# Side-chain choices in a minibinder for a MerR family regulator

The target is a bacterial heavy-metal-dependent transcriptional activator/repressor of the MerR family. Its site is mostly helical, combining charged and nonpolar residues from the first half of the chain with a largely nonpolar strip from the second.

Target sequence: MNIGELSKSSGVTTKLIRHYESIGLIPKTRRTDNGYRLYSEDDVHYVRFIKRSRELGFSLEDIKSLIGLWKNKSRSSKQVKQLAEKHLEELNLKLKQIKDMTDTLKHLVNHCHGDHRPDCPILKKLETEA

Starting minibinder, 76 residues: GPFSDAALARGGWTREEALARLRRNVRILERMLRELESDDDDPYDEPGSQNGTLIRIARALLRIIRAVIAAIEAAA

Structure prediction before any mutation:
């Protein structure tokens, strides 16, 4: 199938498919005599997997590891579990850092007026820009 | 006014302590953005991905924290 058909079947833009190919997430494919790229049904599965994994917040590095495990059919549930646990741990660290920052801001804002006034300009910006 | 030395002291922080905490938060956010944008430093990434959401949150916090730093410095 051509890149247009792969794009429609996967729900991923042709530009993004070319990017994934350029960074090695999708193996380079052969071309027709006219230079058009040929993609297989396996490529639809890879592109959909990449799309879903990106939506879940996996890094491109982690997606490369998951695809490697998938392609080799030697993956173990332990290796997949370890990757998921690593990803969850990284997200929890980011959440903790963000929470600590918002606690710092809340502390400063609470002393902005010495009370719980809802019209603090900093709180209003946070409410409208988030 | 807001963020005067007296207001900061009611919260138990000197001006220097408040600025140090906020500047540390800026450095953490800048590192977080470098990591997220380097992994997703693809101009073709899909809107609404988990990384895209974290990037938007980190950018919003960065703008707010920088504004608070400026307000604390102006109140000096």
């Amino acid at each position: 199938m051509n890149i247009g058909e792969l794009s429609k079947s996967s729900g991923v833009t042709t530009k993004l498919i070319r990017h994934y190919e350029s960074i090695g997430l999708i193996p380079k494919t052969r071309r027709t005599d006219n230079g058009y790229r040929l993609y297989s049904e396996d490529d639809v599965h890879y592109v959909r997997f990449i799309k879903r994994s990106r939506e879940l917040g996996f890094s491109l590095e982690d997606i490369k590891s998951l695809i490697g495990l998938w392609k080799n059919k030697s993956r173990s549930s332990k290796q997949v579990k370890q990757l998921a646990e690593k990803h969850l741990e990284e997200l929890n660290l980011k959440l903790k850092q963000i929470k600590d920052m918002t606690d710092t801001l809340k502390h400063l804002v609470n002393h902005c007026h010495g009370d719980h006034r809802p019209d603090c300009p900093i709180l209003k910006k946070l409410e409208t820009e988030a | 006014g807001p963020f005067s030395d007296a207001a900061l002291a009611r919260g138990g922080w000197t001006r220097e302590e408040a600025l140090a905490r906020l500047r540390r938060n800026v450095r953490i956010l800048e590192r977080m953005l470098r990591e997220l944008e380097s992994d997703d430093d693809d101009p073709y990434d899909e809107p609404g991905s988990q990384n895209g959401t974290l990037i938007r949150i980190a950018r919003a916090l960065l703008r707010i924290i920088r504004a608070v730093i400026a307000a604390i410095e102006a109140a000096a």

All structures and binding outcomes here are computed predictions, and none comes from an experiment. Each variant is built on and compared with the template, the best design so far. Residues belong to the binder unless marked as the target's.

1. How is the D39L substitution predicted to alter the interaction with the target? Result: it leaves it essentially unaltered. Asp39 and Leu39 both rest against target Ser59 from a binder loop, so this contact seems indifferent to charge. Elsewhere, Glu35 gains a salt bridge to target Lys94 and Leu54 meets target Leu91, without clear benefit. The starting design remains the template.

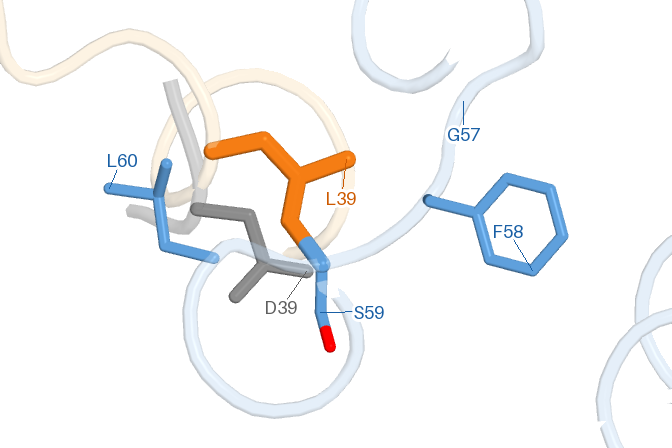
D39L beside target Gly57, Phe58, Ser59 and Leu60, with the old side chain gray, the new one orange and target residues blue. In every panel, a dashed line is a polar contact in that particular model; the text follows the consensus of the predictions, so the two can differ.

2. Is the Q50V variant a poorer predicted binder than the template? Result: no, it is modelled as a better one. Gln50, in helix 3, lies against target Glu55, Leu56 and Gly57. Valine keeps the backbone-to-backbone hydrogen bond with target Glu55 and contacts target Leu56 and Leu91, suggesting that a compact, branched side chain fits here better than a long amide. The preceding binder loop also adjusts, with Ser49 reaching target Glu55 and Asp42 hydrogen bonding to target Tyr20. Q50V is carried forward.

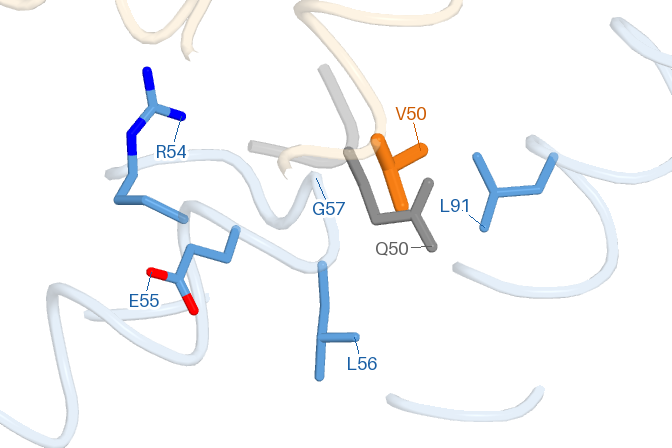
Q50V with target Arg54, Glu55, Leu56, Gly57 and Leu91.

3. What is the computed binding verdict on N25H together with D42A? Result: favorable, with stronger binding predicted. In helix 2, Asn25 contacts only target Met101, whereas the larger His25 also reaches target Asp100 and Thr104, hydrogen bonding to the latter. In the loop, Asp42 contacts target Leu16 and Tyr20 and forms a salt bridge with target Arg54. Ala42 merely grazes that arginine, and Asp41 takes over the bridge. The gain may come from the histidine, the rearranged loop or both, and both substitutions join the template.

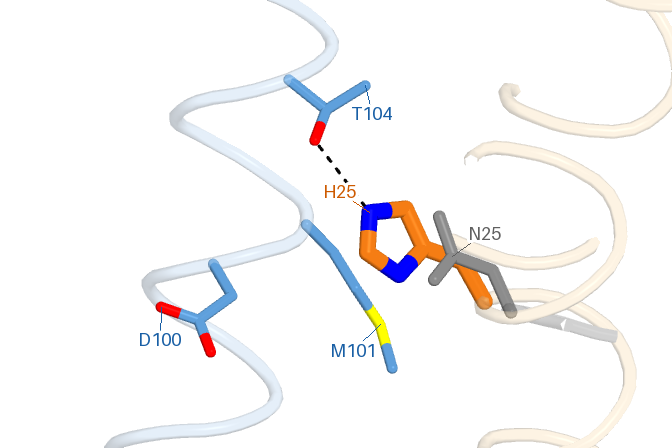
N25H with target Asp100, Met101 and Thr104.

4. Where does the L61Y variant land relative to the template? Result: on par in predicted binding. Leu61, in helix 3, sits against target Ile98. Tyrosine keeps that contact, adds target Met101 and hydrogen bonds to target Thr102, while Arg21 loses touch with target Thr104. The cost of burying a hydroxyl may offset the added contacts. Leu61 stays.

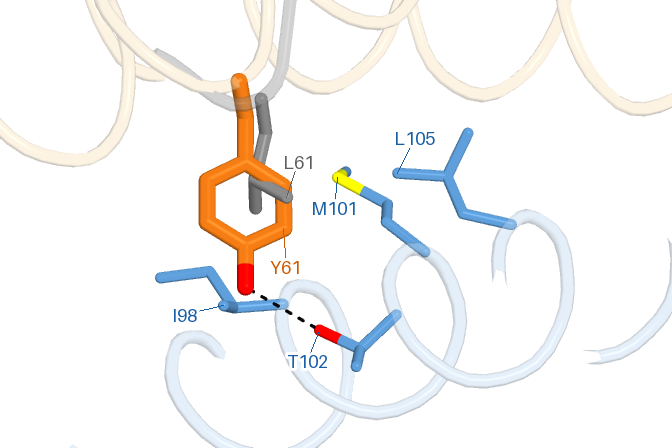
L61Y with target Ile98, Met101, Thr102 and Leu105.

5. Is the variant with R34N and V68I predicted to bind less well than the template? Result: no, comparable binding is expected. Position 34, in helix 2, has no lasting target contact as either residue. In helix 3, Val68 meets target Ile122, whereas Ile68 meets target Leu108, and Ile65 loses target Leu105. Despite new polar contacts from Arg10 and Glu35, this looks like an even exchange. Neither substitution is kept.

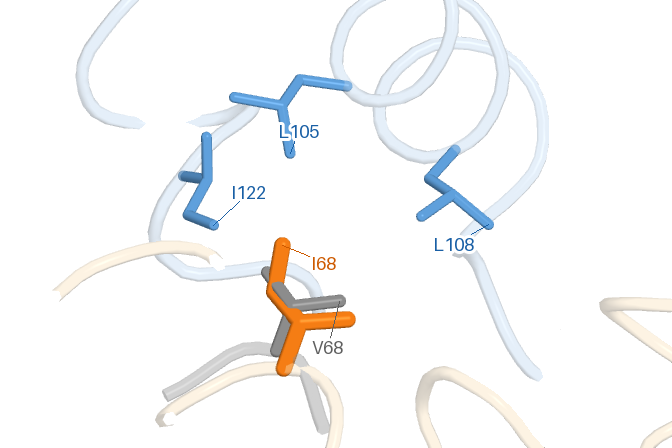
V68I with target Leu105, Leu108 and Ile122.

6. Is the interaction likely to be reinforced by Y44F? Result: no, it is predicted to stay as it is. Loop residue Tyr44 leans on target Leu16, and phenylalanine contacts both target Leu16 and His19. The ring appears sufficient without its hydroxyl. The template retains Tyr44.

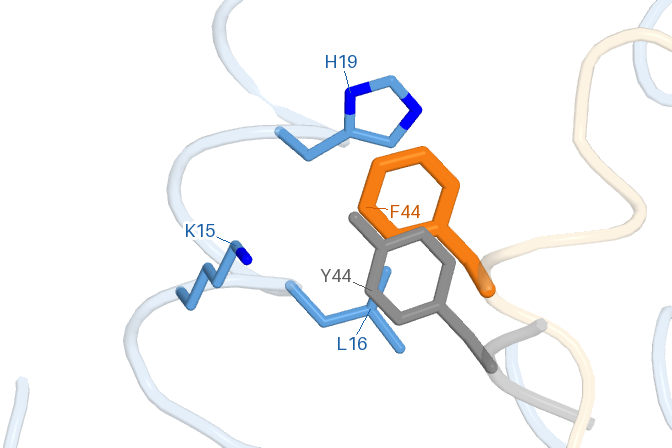
Y44F with target Lys15, Leu16 and His19.

7. How does D41L alter the modelled interaction? Result: the interaction is predicted to be enhanced. Loop residue Asp41 hydrogen bonds to target His19, forms a salt bridge with target Arg54 and touches target Leu60. Leucine gives up the polar bonds and nestles against target Tyr20, Arg54 and Leu60. This patch probably suits a nonpolar side chain, which can cover the ring and aliphatic carbons without burying a charge. Asp39 may help too, gaining contact with target Arg54 and a hydrogen bond to the backbone of target Leu60. D41L is carried forward.

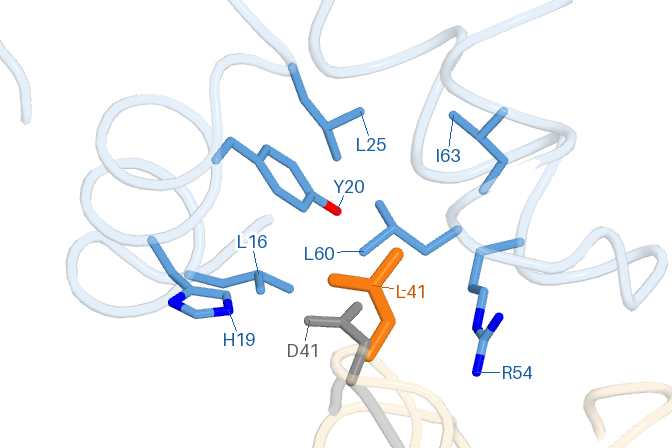
D41L among target Leu16, His19, Tyr20, Leu25, Arg54, Leu60 and Ile63.

8. Is the G1K variant modelled as a poorer binder than the template? Result: no, it is predicted to be equivalent. At the binder's N-terminus, Gly1 only brushes target Asp115, and lysine only brushes target Cys112. No salt bridge forms, perhaps because the chain end is mobile. Gly1 stays.

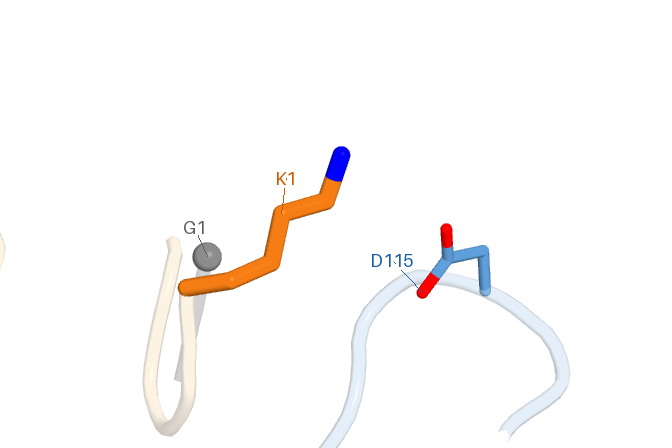
G1K near target Asp115.

9. What is the computed binding verdict on W13N? Result: indifferent, with no real change predicted. Trp13, in a loop, covers target Thr104, His107 and Leu108, while asparagine keeps just a glancing contact with target His107. Arg21 now meets target Thr104 and might compensate, but the contacts do not fully explain why losing so large a ring costs so little. Trp13 is retained.

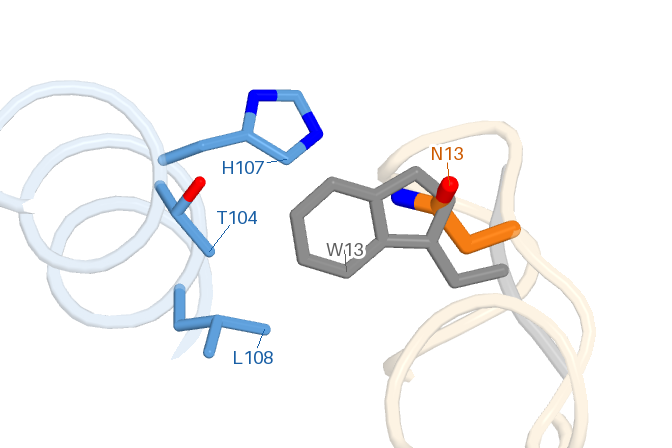
W13N with target Thr104, His107 and Leu108.

10. Where does the G1R variant land relative to the template? Result: level with it in computed binding. Glycine's faint contact with target Asp115 disappears, and arginine finds no stable partner. As with lysine, a positive side chain at this terminus seems to offer nothing, and it is not adopted.

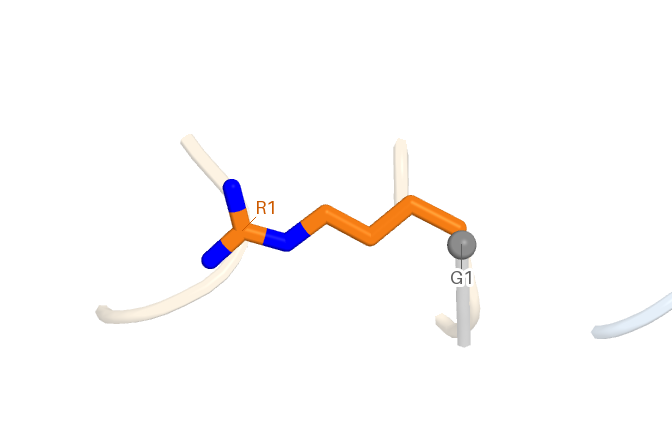
G1R, with no target residue close enough to be drawn.

11. Is the L29V variant predicted to bind less well than the template? Result: no, similar binding is expected. Both leucine and valine reach target Met101 from helix 2, so the shorter nonpolar side chain apparently suffices. Leu29 stays.

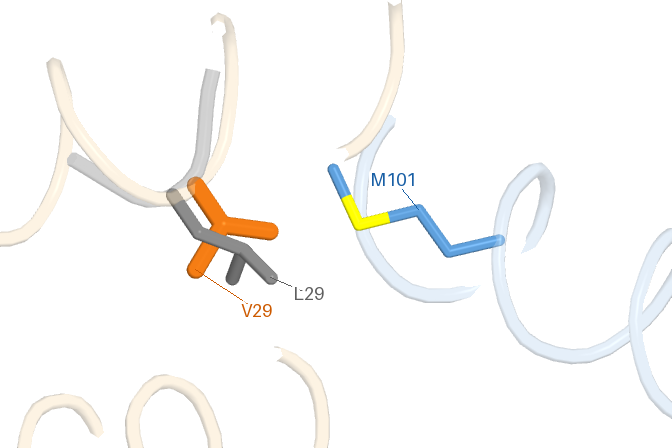
L29V with target Met101.

12. Is the interaction likely to be reinforced by F3L together with I28V? Result: no, the prediction is much the same. Phe3, in the N-terminal loop, lies against target Cys112, Pro121 and Ile122, whereas leucine only skims target Pro121. Neighboring Pro2 picks up target Cys120, possibly making up some of the loss. In helix 2, valine preserves the contacts of Ile28 with target Gln97 and Met101. Neither substitution is kept.

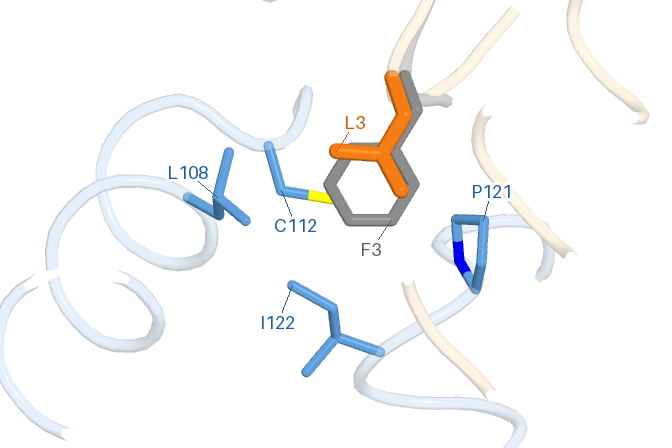
F3L with target Leu108, Cys112, Pro121 and Ile122.

13. How does W13M alter the interaction? Result: the modelled interaction is essentially unaltered. Methionine makes only light contact with target His107 and Leu108, where tryptophan lies against both, and Arg21 again takes up target Thr104. Taken with W13N, this suggests that position 13 contributes less than its bulk implies. The template is unchanged.

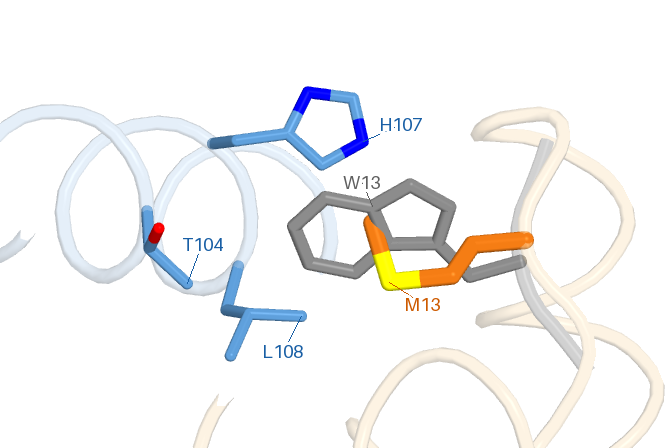
W13M with target Thr104, His107 and Leu108.

14. Is the G1Q variant expected to be a poorer binder than the template? Result: no, it is computed to be about equal. Glutamine loses glycine's marginal contact with target Asp115 and makes no lasting one of its own, although Arg21 gains target Thr104. A neutral side chain seems as incidental here as a positive one. Gly1 remains.

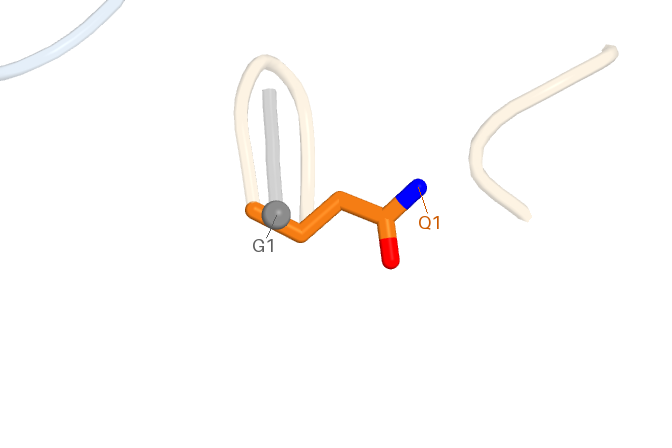
G1Q, with no target residue within drawing range.

15. What is the computed binding verdict on A67D? Result: indifferent, with predicted binding about the same. Ala67, in helix 3, lies just within reach of target Lys125 and Glu129. Aspartate could in principle attract the lysine or repel the glutamate, but it engages neither steadily and probably faces solvent. Ala67 stays.

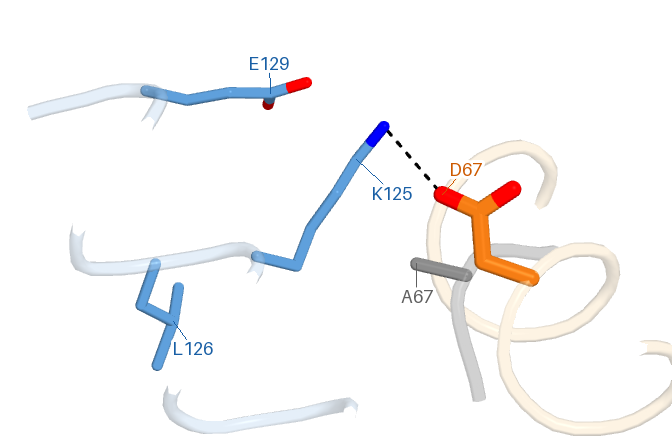
A67D with target Lys125, Leu126 and Glu129.

16. Where does the V50T variant land relative to the template? Result: on par, according to the prediction. Threonine keeps valine's backbone hydrogen bond with target Glu55 and its contacts with target Leu56 and Gly57. It adds a hydrogen bond to the backbone of target Glu55, while Ser49 loses contact with that residue. Both side chains are small and beta-branched, so shape may matter more here than polarity. Val50 is retained.

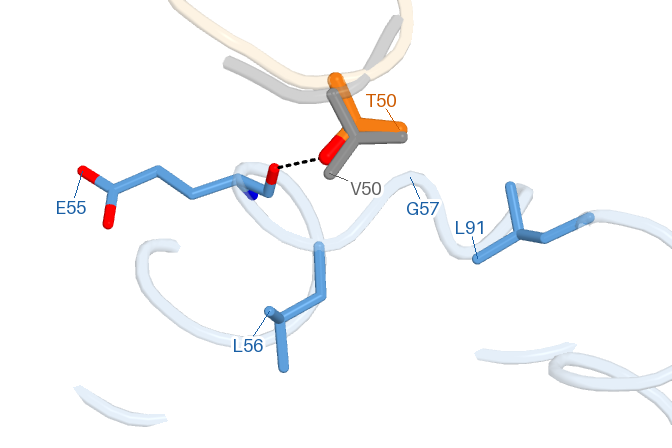
V50T with target Glu55, Leu56, Gly57 and Leu91.

The best design overall carries N25H, D41L, D42A and Q50V. It ranks far above the start in predicted binding, and its interface is modelled with confidence.

Final sequence: GPFSDAALARGGWTREEALARLRRHVRILERMLRELESDDLAPYDEPGSVNGTLIRIARALLRIIRAVIAAIEAAA

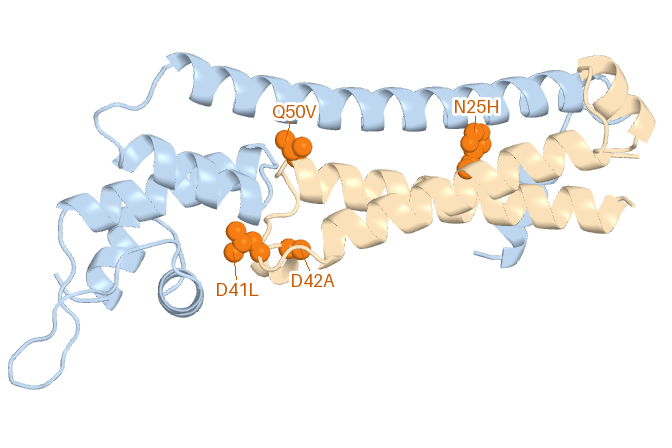
The final complex, with the target pale blue, the binder pale orange and the side chains that differ from the start as orange spheres.

What does this target want from a binder? Around target Tyr20, Arg54 and Leu60, the predictions favor a nonpolar leucine at position 41, with Asp39 and Asp45 supplying salt bridges to the arginine and an aromatic ring at 44 beside target Leu16. At position 50 they favor valine or threonine, with the backbone hydrogen bonded to target Glu55. They also favor His25, hydrogen bonded to target Thr104, together with a small Ala42, although these are assessed only as a pair.

Along the target's nonpolar strip, the binder's Leu22, Ile28, Leu29, Ile57, Leu61, Ile64, Ile65 and Val68 cover target Ile98, Met101, Leu105, Leu108 and Ile122. The size changes tried there make little predicted difference, as do the substitutions at positions 1, 3, 13, 34, 39 and 67. The predictions argue for avoiding aspartate at 41, glutamine at 50 and the pairing of Asn25 with Asp42, and they give no reason to expect an extra hydrogen bond alone to strengthen binding.